# A nanobody interface with a cyanobacterial glutamyl-tRNA reductase domain

The target was a protein from Cyanophyceae containing the dimerisation domain of glutamyl-tRNA reductase, an enzyme of tetrapyrrole biosynthesis. Its binding site was largely helical, with a nonpolar stretch bordered by charged side chains.

Target sequence, possibly a single domain of the protein: MDDLKAVVAQNQESRRRIAQEAEGLLEEESEAFDVWLRSLETVTTISCLRDKIETIREQELEKALSRLGSEFAEKHQEVIEALTRGIVNKILHDPMVQLRAQQDVEARRRCMQTLQMLFNLDVEELFS

Starting nanobody: EVQLVESGGGLVQAGGSLRLSCVASGITYGPDGMAWYRQPPGNERDWVATIIFDNTRYADSVKGRFTVSRDNAKNTLYLQMNSLEPEDTATYYCWDLIARIWGQGTLVTVSS

Folding the sequences together gives this model.
């Protein structure tokens, strides 16, 4: 009887230790998953920003080409389009370099929230 | 304007290695979000690996054997494939998560 009680107590302690170890592994996986989700949010925000900027670029390009008339527009479309792309690329250069350099997950998250607000981005929530 | 071109595919024996490259052109200085997919013959396109900035994730079937990396100066994404198995036979595509475009694909055949 005493030996049986000792074996039961050992088994209960072993089960408690296993449960504590499993809980720790789940917490690590949850934290890694959260970091990954923040990275996906960053990609989504940048993609929405790029889409909005591209829409504006295309609309303004079309307006300019329409004002020039079909003959002139057809002749010079590639140069004008390259100008519009060059402007966008130069404006976006510094922000993208800064975002790439930002290693603090919370600081990057705040940057993404600020971009969403400032540019009125309609970012779909992947986790709603 | 954004264009992706994969290369480095070919025929390799089981247990061998290959390194795939995906060269991007027209990228504005920002996208560090790219992925590799593969399409086995007669099947749908399957996710292989993703890199977003310095964070990487891999499909379970390739974890420990494949490594994704990039060279931002060359606008190139790499996929190092080691310990190749016949089940790895597929056309491999790169995907730009931000521009949402596919490359043309490069065929990898792993013979037994």
């Amino acid at each position: 009887m005493d030996d049986l009680k000792a074996v039961v107590a050992q088994n209960q302690e072993s089960r408690r230790r296993i449960a504590q170890e499993a809980e720790g592994l789940l917490e690590e996986e949850s934290e890694a998953f959260d970091v990954w989700l923040r990275s996906l949010e960053t990609v989504t925000t940048i993609s929405c920003l790029r889409d909005k900027i591209e829409t504006i670029r295309e609309q303004e390009l079309e307006k300019a080409l329409s004002r020039l008339g079909s003959e002139f527009a057809e002749k010079h479309q590639e140069v004008i389009e390259a100008l519009t792309r060059g402007i966008v690329n130069k404006i976006l250069h510094d922000p993208m370099v800064q975002l790439r350099a930002q290693q603090d997950v919370e600081a990057r998250r705040r940057c993404m929230q600020t971009l969403q607000m400032l540019f009125n981005l309609d970012v779909e929530e992947l986790f709603s | 304007e954004v264009q992706l071109v994969e290369s480095g595919g070919g025929l390799v024996q089981a247990g061998g290695s290959l390194r795939l490259s995906c060269v991007a052109s027209g990228i504005t200085y920002g996208p560090d979000g790219m992925a590799w997919y593969r399409q086995p013959p007669g099947n749908e396109r399957d996710w292989v690996a993703t890199i977003i900035f310095d964070n990487t994730r891999y499909a379970d079937s390739v974890k420990g054997r494949f490594t994704v990396s990039r060279d931002n100066a060359k606008n190139t994404l790499y996929l190092q494939m080691n310990s190749l198995e016949p089940e790895d036979t597929a056309t491999y595509y790169c995907w730009d998560l931000i521009a949402r475009i596919w490359g043309q694909g490069t065929l990898v055949t792993v013979s037994s």

Residues are numbered sequentially along each chain, without an antibody numbering scheme. All structures and outcomes were computed, and none was measured in a laboratory. Each variant was made from, and compared with, the best design up to that point, called the incumbent.

## The CDR2 edge and the flanking loops

The first variant changed binder Arg57, which lay against target Trp36, to Ser. Predicted affinity decreased relative to the starting design. No reliable pose emerged, but serine is probably too short to cover the indole ring as arginine did.

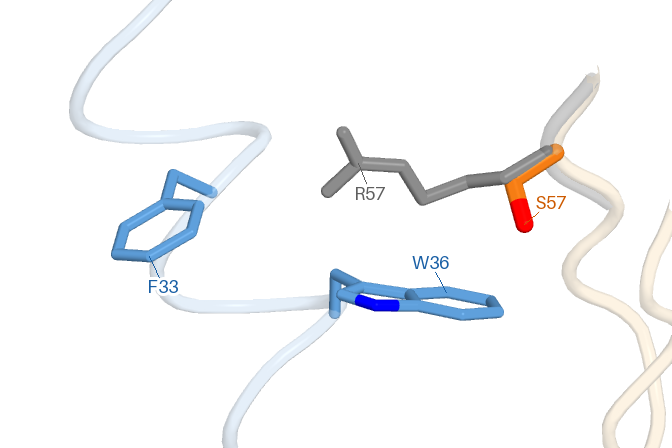
Arg57 to Ser is overlaid on the earlier pose near target Phe33 and Trp36, with the old side chain gray, the new one orange and target residues blue. Here and below, any dashes link polar atoms that lie close in one sampled model; some don't hold up in repeat predictions, and the text doesn't count them.

Binder Asn55 to Trp was combined with Arg100 to Asn. Asn55 had touched target Trp36 and hydrogen-bonded to Ser39, while the binder's Arg100 had formed a salt bridge with target Asp51. The variant was predicted to bind far more loosely, and its placement was uncertain. Crowding at 55 or loss of the charge pair could have been responsible.

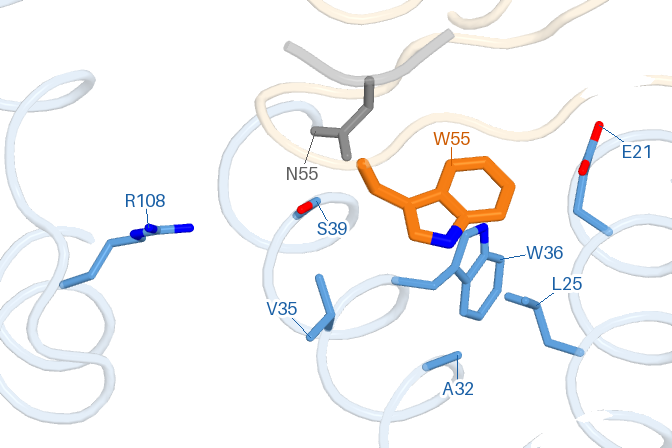
Asn55 to Trp is shown with target residues including Val35, Trp36 and Ser39.

Another variant paired binder Tyr29 to Asp with Leu97 to Val. The backbone of Tyr29 had hydrogen-bonded to target Arg100, and Leu97 had rested on target Val43. Binding was predicted to be much poorer. The model found no dependable pose, although both mutations removed nonpolar surface that may have helped seat the loops.

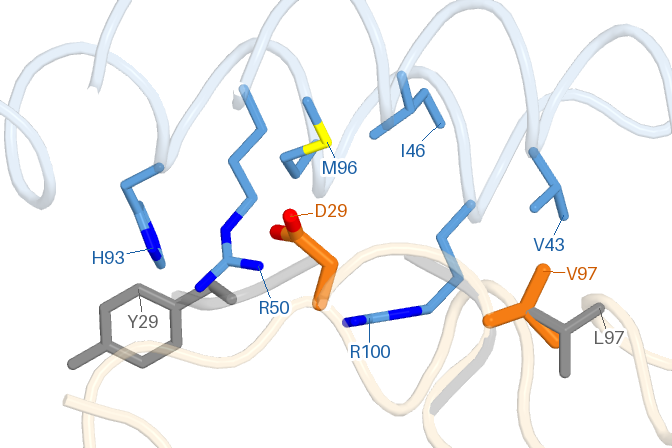
Tyr29 to Asp and Leu97 to Val are overlaid on the earlier pose near target Val43, Met96 and Arg100.

Binder Asn55, beside target Trp36 and Ser39, was next changed to Gln, together with Ala99 to Val, where alanine had only grazed target Arg50. Predicted affinity increased, and this variant became the incumbent. Gln55 contacted target Val35 and Trp36 without the Ser39 hydrogen bond, and Val99 settled against Arg50, although binder Thr28 and Asp32 lost some packing. Valine plausibly covered the aliphatic stem of that arginine better, but neither mutation was tested alone.

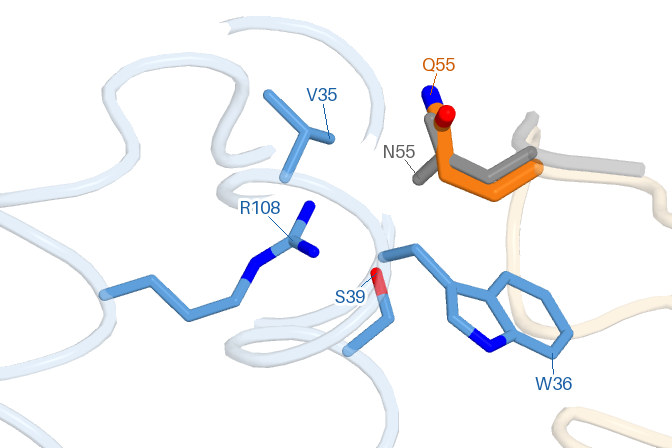
Asn55 to Gln is shown with target Val35, Trp36, Ser39 and Arg108.

Binder Thr56 to Leu and Arg57 to Val altered two neighbours of target Trp36, the threonine having made only marginal contact. The result was a looser binder in the model. Leu56 found no stable partner, while Val57 touched target Leu25 and Trp36. Nonpolar contact alone apparently did not replace the arginine, though Leu56 may have contributed to the decline.

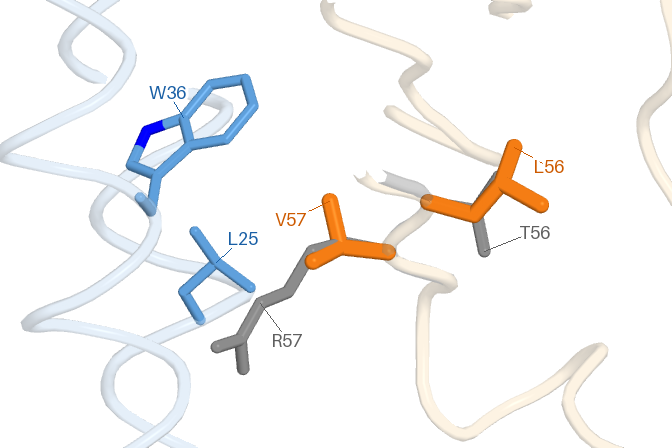
Thr56 to Leu and Arg57 to Val are shown near target Leu25 and Trp36, with the old binder overlaid on the new pose.

## The rim and the surface around target Val43

Binder Ile27 to Val and Asp54 to Glu changed two residues without persistent target contacts. Binding was expected to be comparable, so the incumbent stayed. Val27 remained unengaged, while the longer Glu54 reached a salt bridge with target Arg108. Exposed ion pairs often yield little because water competes for both charges, which may have applied here.

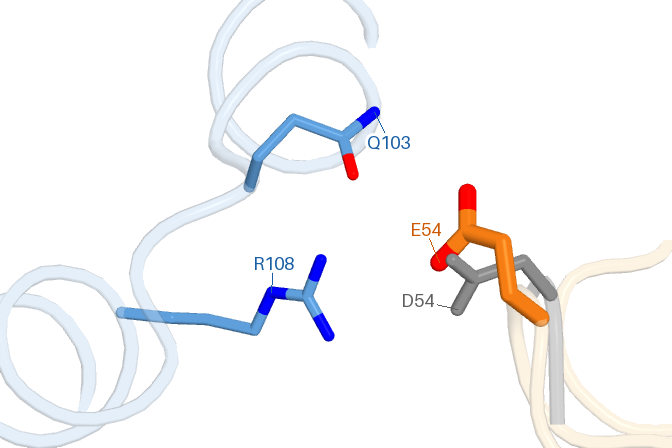
Asp54 to Glu is shown with target Gln103 and Arg108.

Binder Ile52 to Leu was made with Leu97 to Tyr. Ile52 had nestled among target Trp36, Ser39, Leu40 and Val43, and Leu97 had also touched Val43. Predicted affinity was maintained, and neither mutation was kept. Leu52 lost only the Val43 contact, while Tyr97 retained its own and hydrogen-bonded to target Glu21. Either both substitutions were tolerated or their effects cancelled.

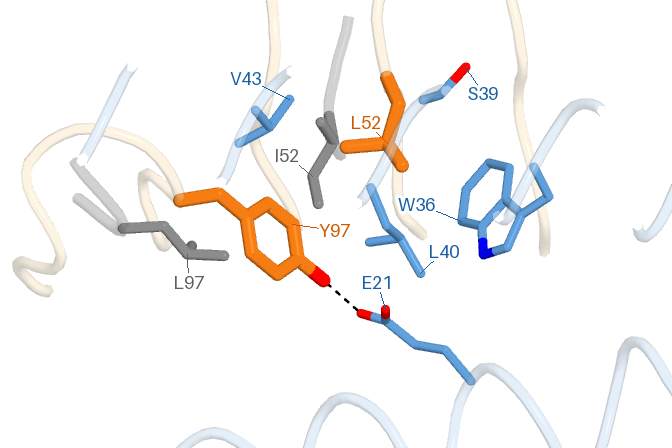
Ile52 to Leu and Leu97 to Tyr are shown with target Glu21, Trp36, Ser39, Leu40 and Val43.

Binder Gly33, which skimmed target Val43, was changed to Leu, and Arg57, on target Trp36, to Lys. The variant was modelled as binding about as tightly as the incumbent and was not adopted. Leu33 only brushed target Val43, Ile46 and Met96, and Lys57 stayed on Trp36. Lysine shares arginine's long chain and positive charge, which probably suited the aromatic ring.

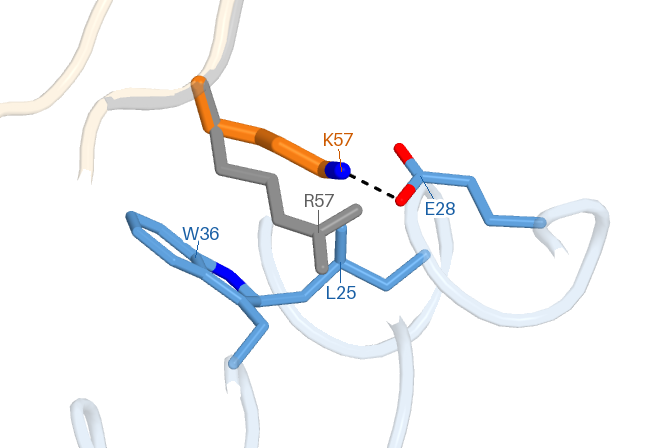
Arg57 to Lys is shown near target Leu25, Glu28 and Trp36, with the old binder overlaid on the new pose.

Binder Thr50 to Ala and Leu97 to Gly shortened side chains that had met target Trp36 and Val43, respectively. Predicted binding was poorer. Gly97 scarcely reached the target, Ala50 moved to target Phe33, and binder Gln55 lost its contacts. Framework Trp47 now engaged target Glu29, Ser30 and Phe33, suggesting that the binder had shifted once these supports were removed.

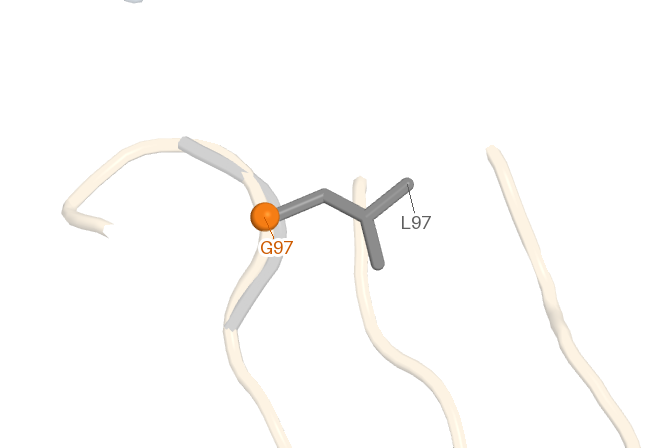
Leu97 to Gly is shown with the old binder overlaid on the new pose and no target residue near enough to draw.

## CDR2 and the base of CDR3

Binder Phe53 to Tyr was combined with the reversion of Gln55 to Asn. Phe53 had sat among target Thr42, Arg100 and Arg108, and Gln55 against target Val35 and Trp36. Predicted affinity increased, giving a new incumbent that still carried Val99. Tyr53 kept the same neighbours, and Asn55 regained its hydrogen bond to target Ser39. A hydroxyl may have suited the polar surroundings of position 53, but the restored bond could equally explain the gain.

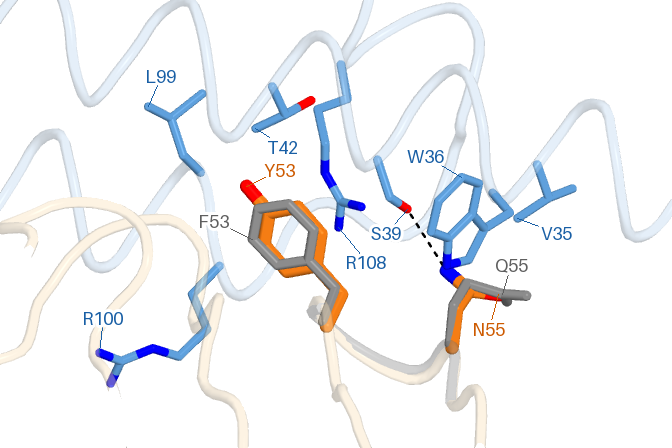
Phe53 to Tyr and Gln55 to Asn are shown near target Trp36, Ser39, Thr42, Arg100 and Arg108, with the old binder overlaid on the new pose.

Binder Trp95, which had no lasting contact with the target, was changed to Val alone. The variant was predicted to bind more loosely. Val95 was likewise out of contact, but binder Leu97 lost its hold on target Val43. The tryptophan may therefore have supported the conformation of CDR3.

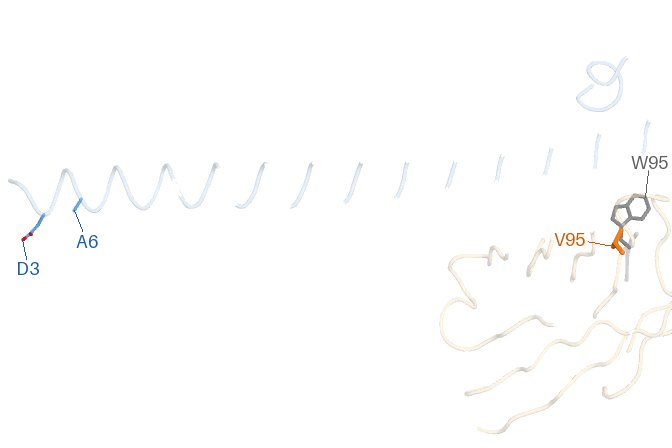
Trp95 to Val is shown with target Asp3 and Ala6.

## CDR1 and CDR2 between target Trp36 and Arg100

Binder Gly30, which lay just within reach of target Arg100, was changed to Trp. Binding was predicted to be better, and the mutation was carried forward. Trp30 fitted against target Ile46, Arg50, Leu92 and Met96. Binder Tyr29 exchanged a hydrogen bond to target Arg50 for contact with His93, and binder Pro31 gained target Leu99 and Arg100. The indole probably filled a largely hydrophobic hollow that glycine had left empty.

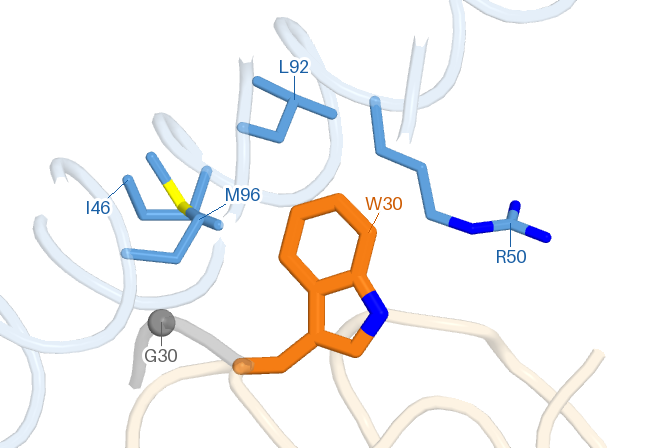
Gly30 to Trp is shown with target Ile46, Arg50, Leu92 and Met96.

Binder Ile27 to Val was then paired with Tyr53 to Trp. Ile27 by now touched target Asn89, and Tyr53 hydrogen-bonded to the backbone of target Leu99 from among Thr42, Arg100 and Arg108. Predicted affinity fell sharply. Trp53 touched more residues and bonded to Thr42, but lost the backbone bond. Val27 disengaged, and binder Thr28 and Tyr29 lost hydrogen bonds. Either the larger ring or the shorter residue at 27 may have unsettled CDR1.

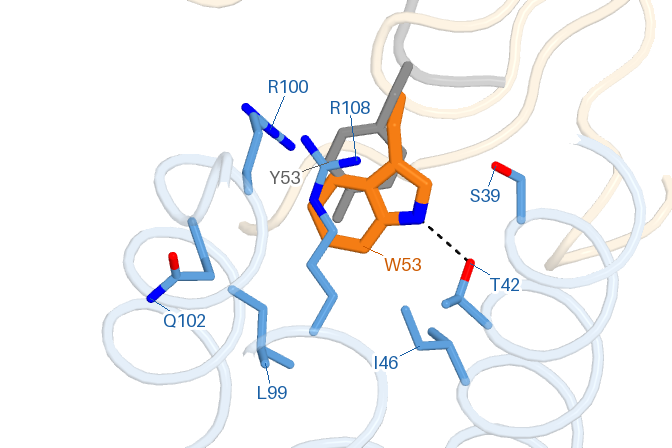
Tyr53 to Trp is shown with target residues including Thr42, Leu99, Arg100 and Arg108.

Binder Arg57, still against target Trp36, was changed to Leu alone. This produced a far looser binder in the model. Leu57 still touched Trp36, although binder Pro31 lost target Leu99 and Arg100, and the contacts did not fully explain so large a decline. Together with the Ser, Val and Lys variants, the result suggested a preference for a long cationic side chain, perhaps through a cation–π interaction.

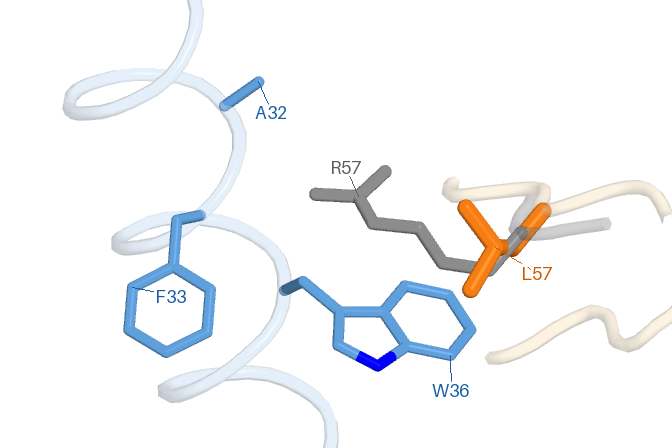
Arg57 to Leu is shown with target Ala32, Phe33 and Trp36.

Binder Ile52 to Trp and Asn55 to Leu altered the residue seated among target Trp36, Ser39, Leu40 and Val43 and the one bonded to Ser39. Binding was expected to be much poorer, and no trustworthy pose was obtained. Tryptophan may have been too large for that space, and leucine's side chain could not hydrogen-bond.

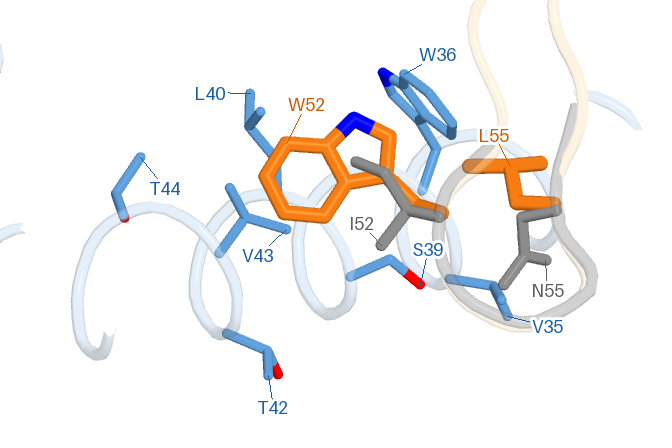
Ile52 to Trp and Asn55 to Leu are overlaid on the earlier pose near target Trp36, Ser39, Leu40 and Val43.

Binder Ile27 to Val was also combined with Pro31 to Val. Ile27 had contacted target Asn89, and Pro31 target Ile46, Leu99 and Arg100. Predicted affinity decreased greatly. Val27 lost contact, Val31 only grazed Arg100, and binder Tyr29 and Trp30 lost target Leu92 and Ile46, respectively. Proline may have held the loop in shape. Val27 may also have mattered, since it had been tolerated only while position 27 was away from the target.

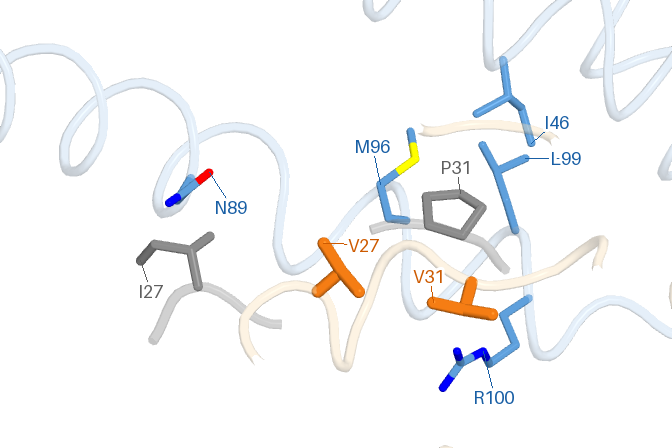
Ile27 to Val and Pro31 to Val are shown with target Ile46, Asn89, Met96, Leu99 and Arg100.

## The interface as a whole

The best design carried Gly30 to Trp, Phe53 to Tyr and Ala99 to Val. It was predicted to bind far better than the starting nanobody, with a confidently modelled interface.

Its sequence: EVQLVESGGGLVQAGGSLRLSCVASGITYWPDGMAWYRQPPGNERDWVATIIYDNTRYADSVKGRFTVSRDNAKNTLYLQMNSLEPEDTATYYCWDLIVRIWGQGTLVTVSS

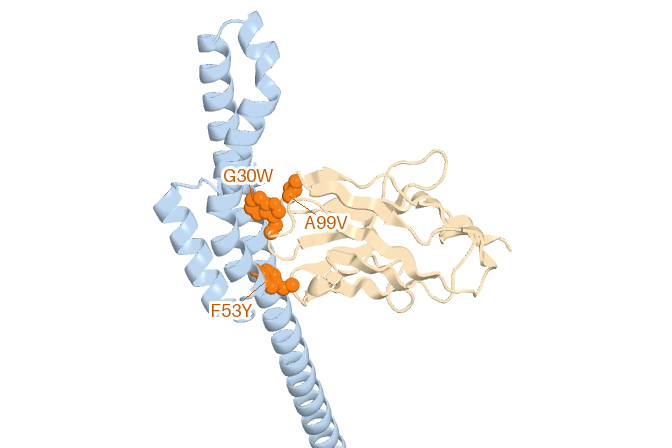
The whole final complex is shown with the target pale blue, the binder pale orange and the side chains that differ from the start as orange spheres.

In CDR1, the predictions favored a large aromatic at binder position 30 against target Ile46, Leu92 and Met96, the only gain traced to a single mutation. It was best accompanied by Ile27, Tyr29 and Pro31, with Asp32 pairing with target Arg100.

In CDR2, they favored a medium aliphatic residue at 52, tyrosine at 53, an amide at 55, and arginine or possibly lysine at 57 against target Trp36. In CDR3, they favored Trp95 as a likely support, leucine or tyrosine at 97 on target Val43, and Val99 on target Arg50. Binder Ile98, against target Ile46 and Ser47, was never varied, and binder Arg100 supplied the salt bridge to target Asp51.

The predictions argued most directly against uncharged residues at 57 and against shrinking Trp95. Paired mutations also cautioned against tryptophan at 52, 53 or 55, small residues at 97, and shortening Ile27 once it touched the target. Additional contacts alone did not ensure better predicted binding.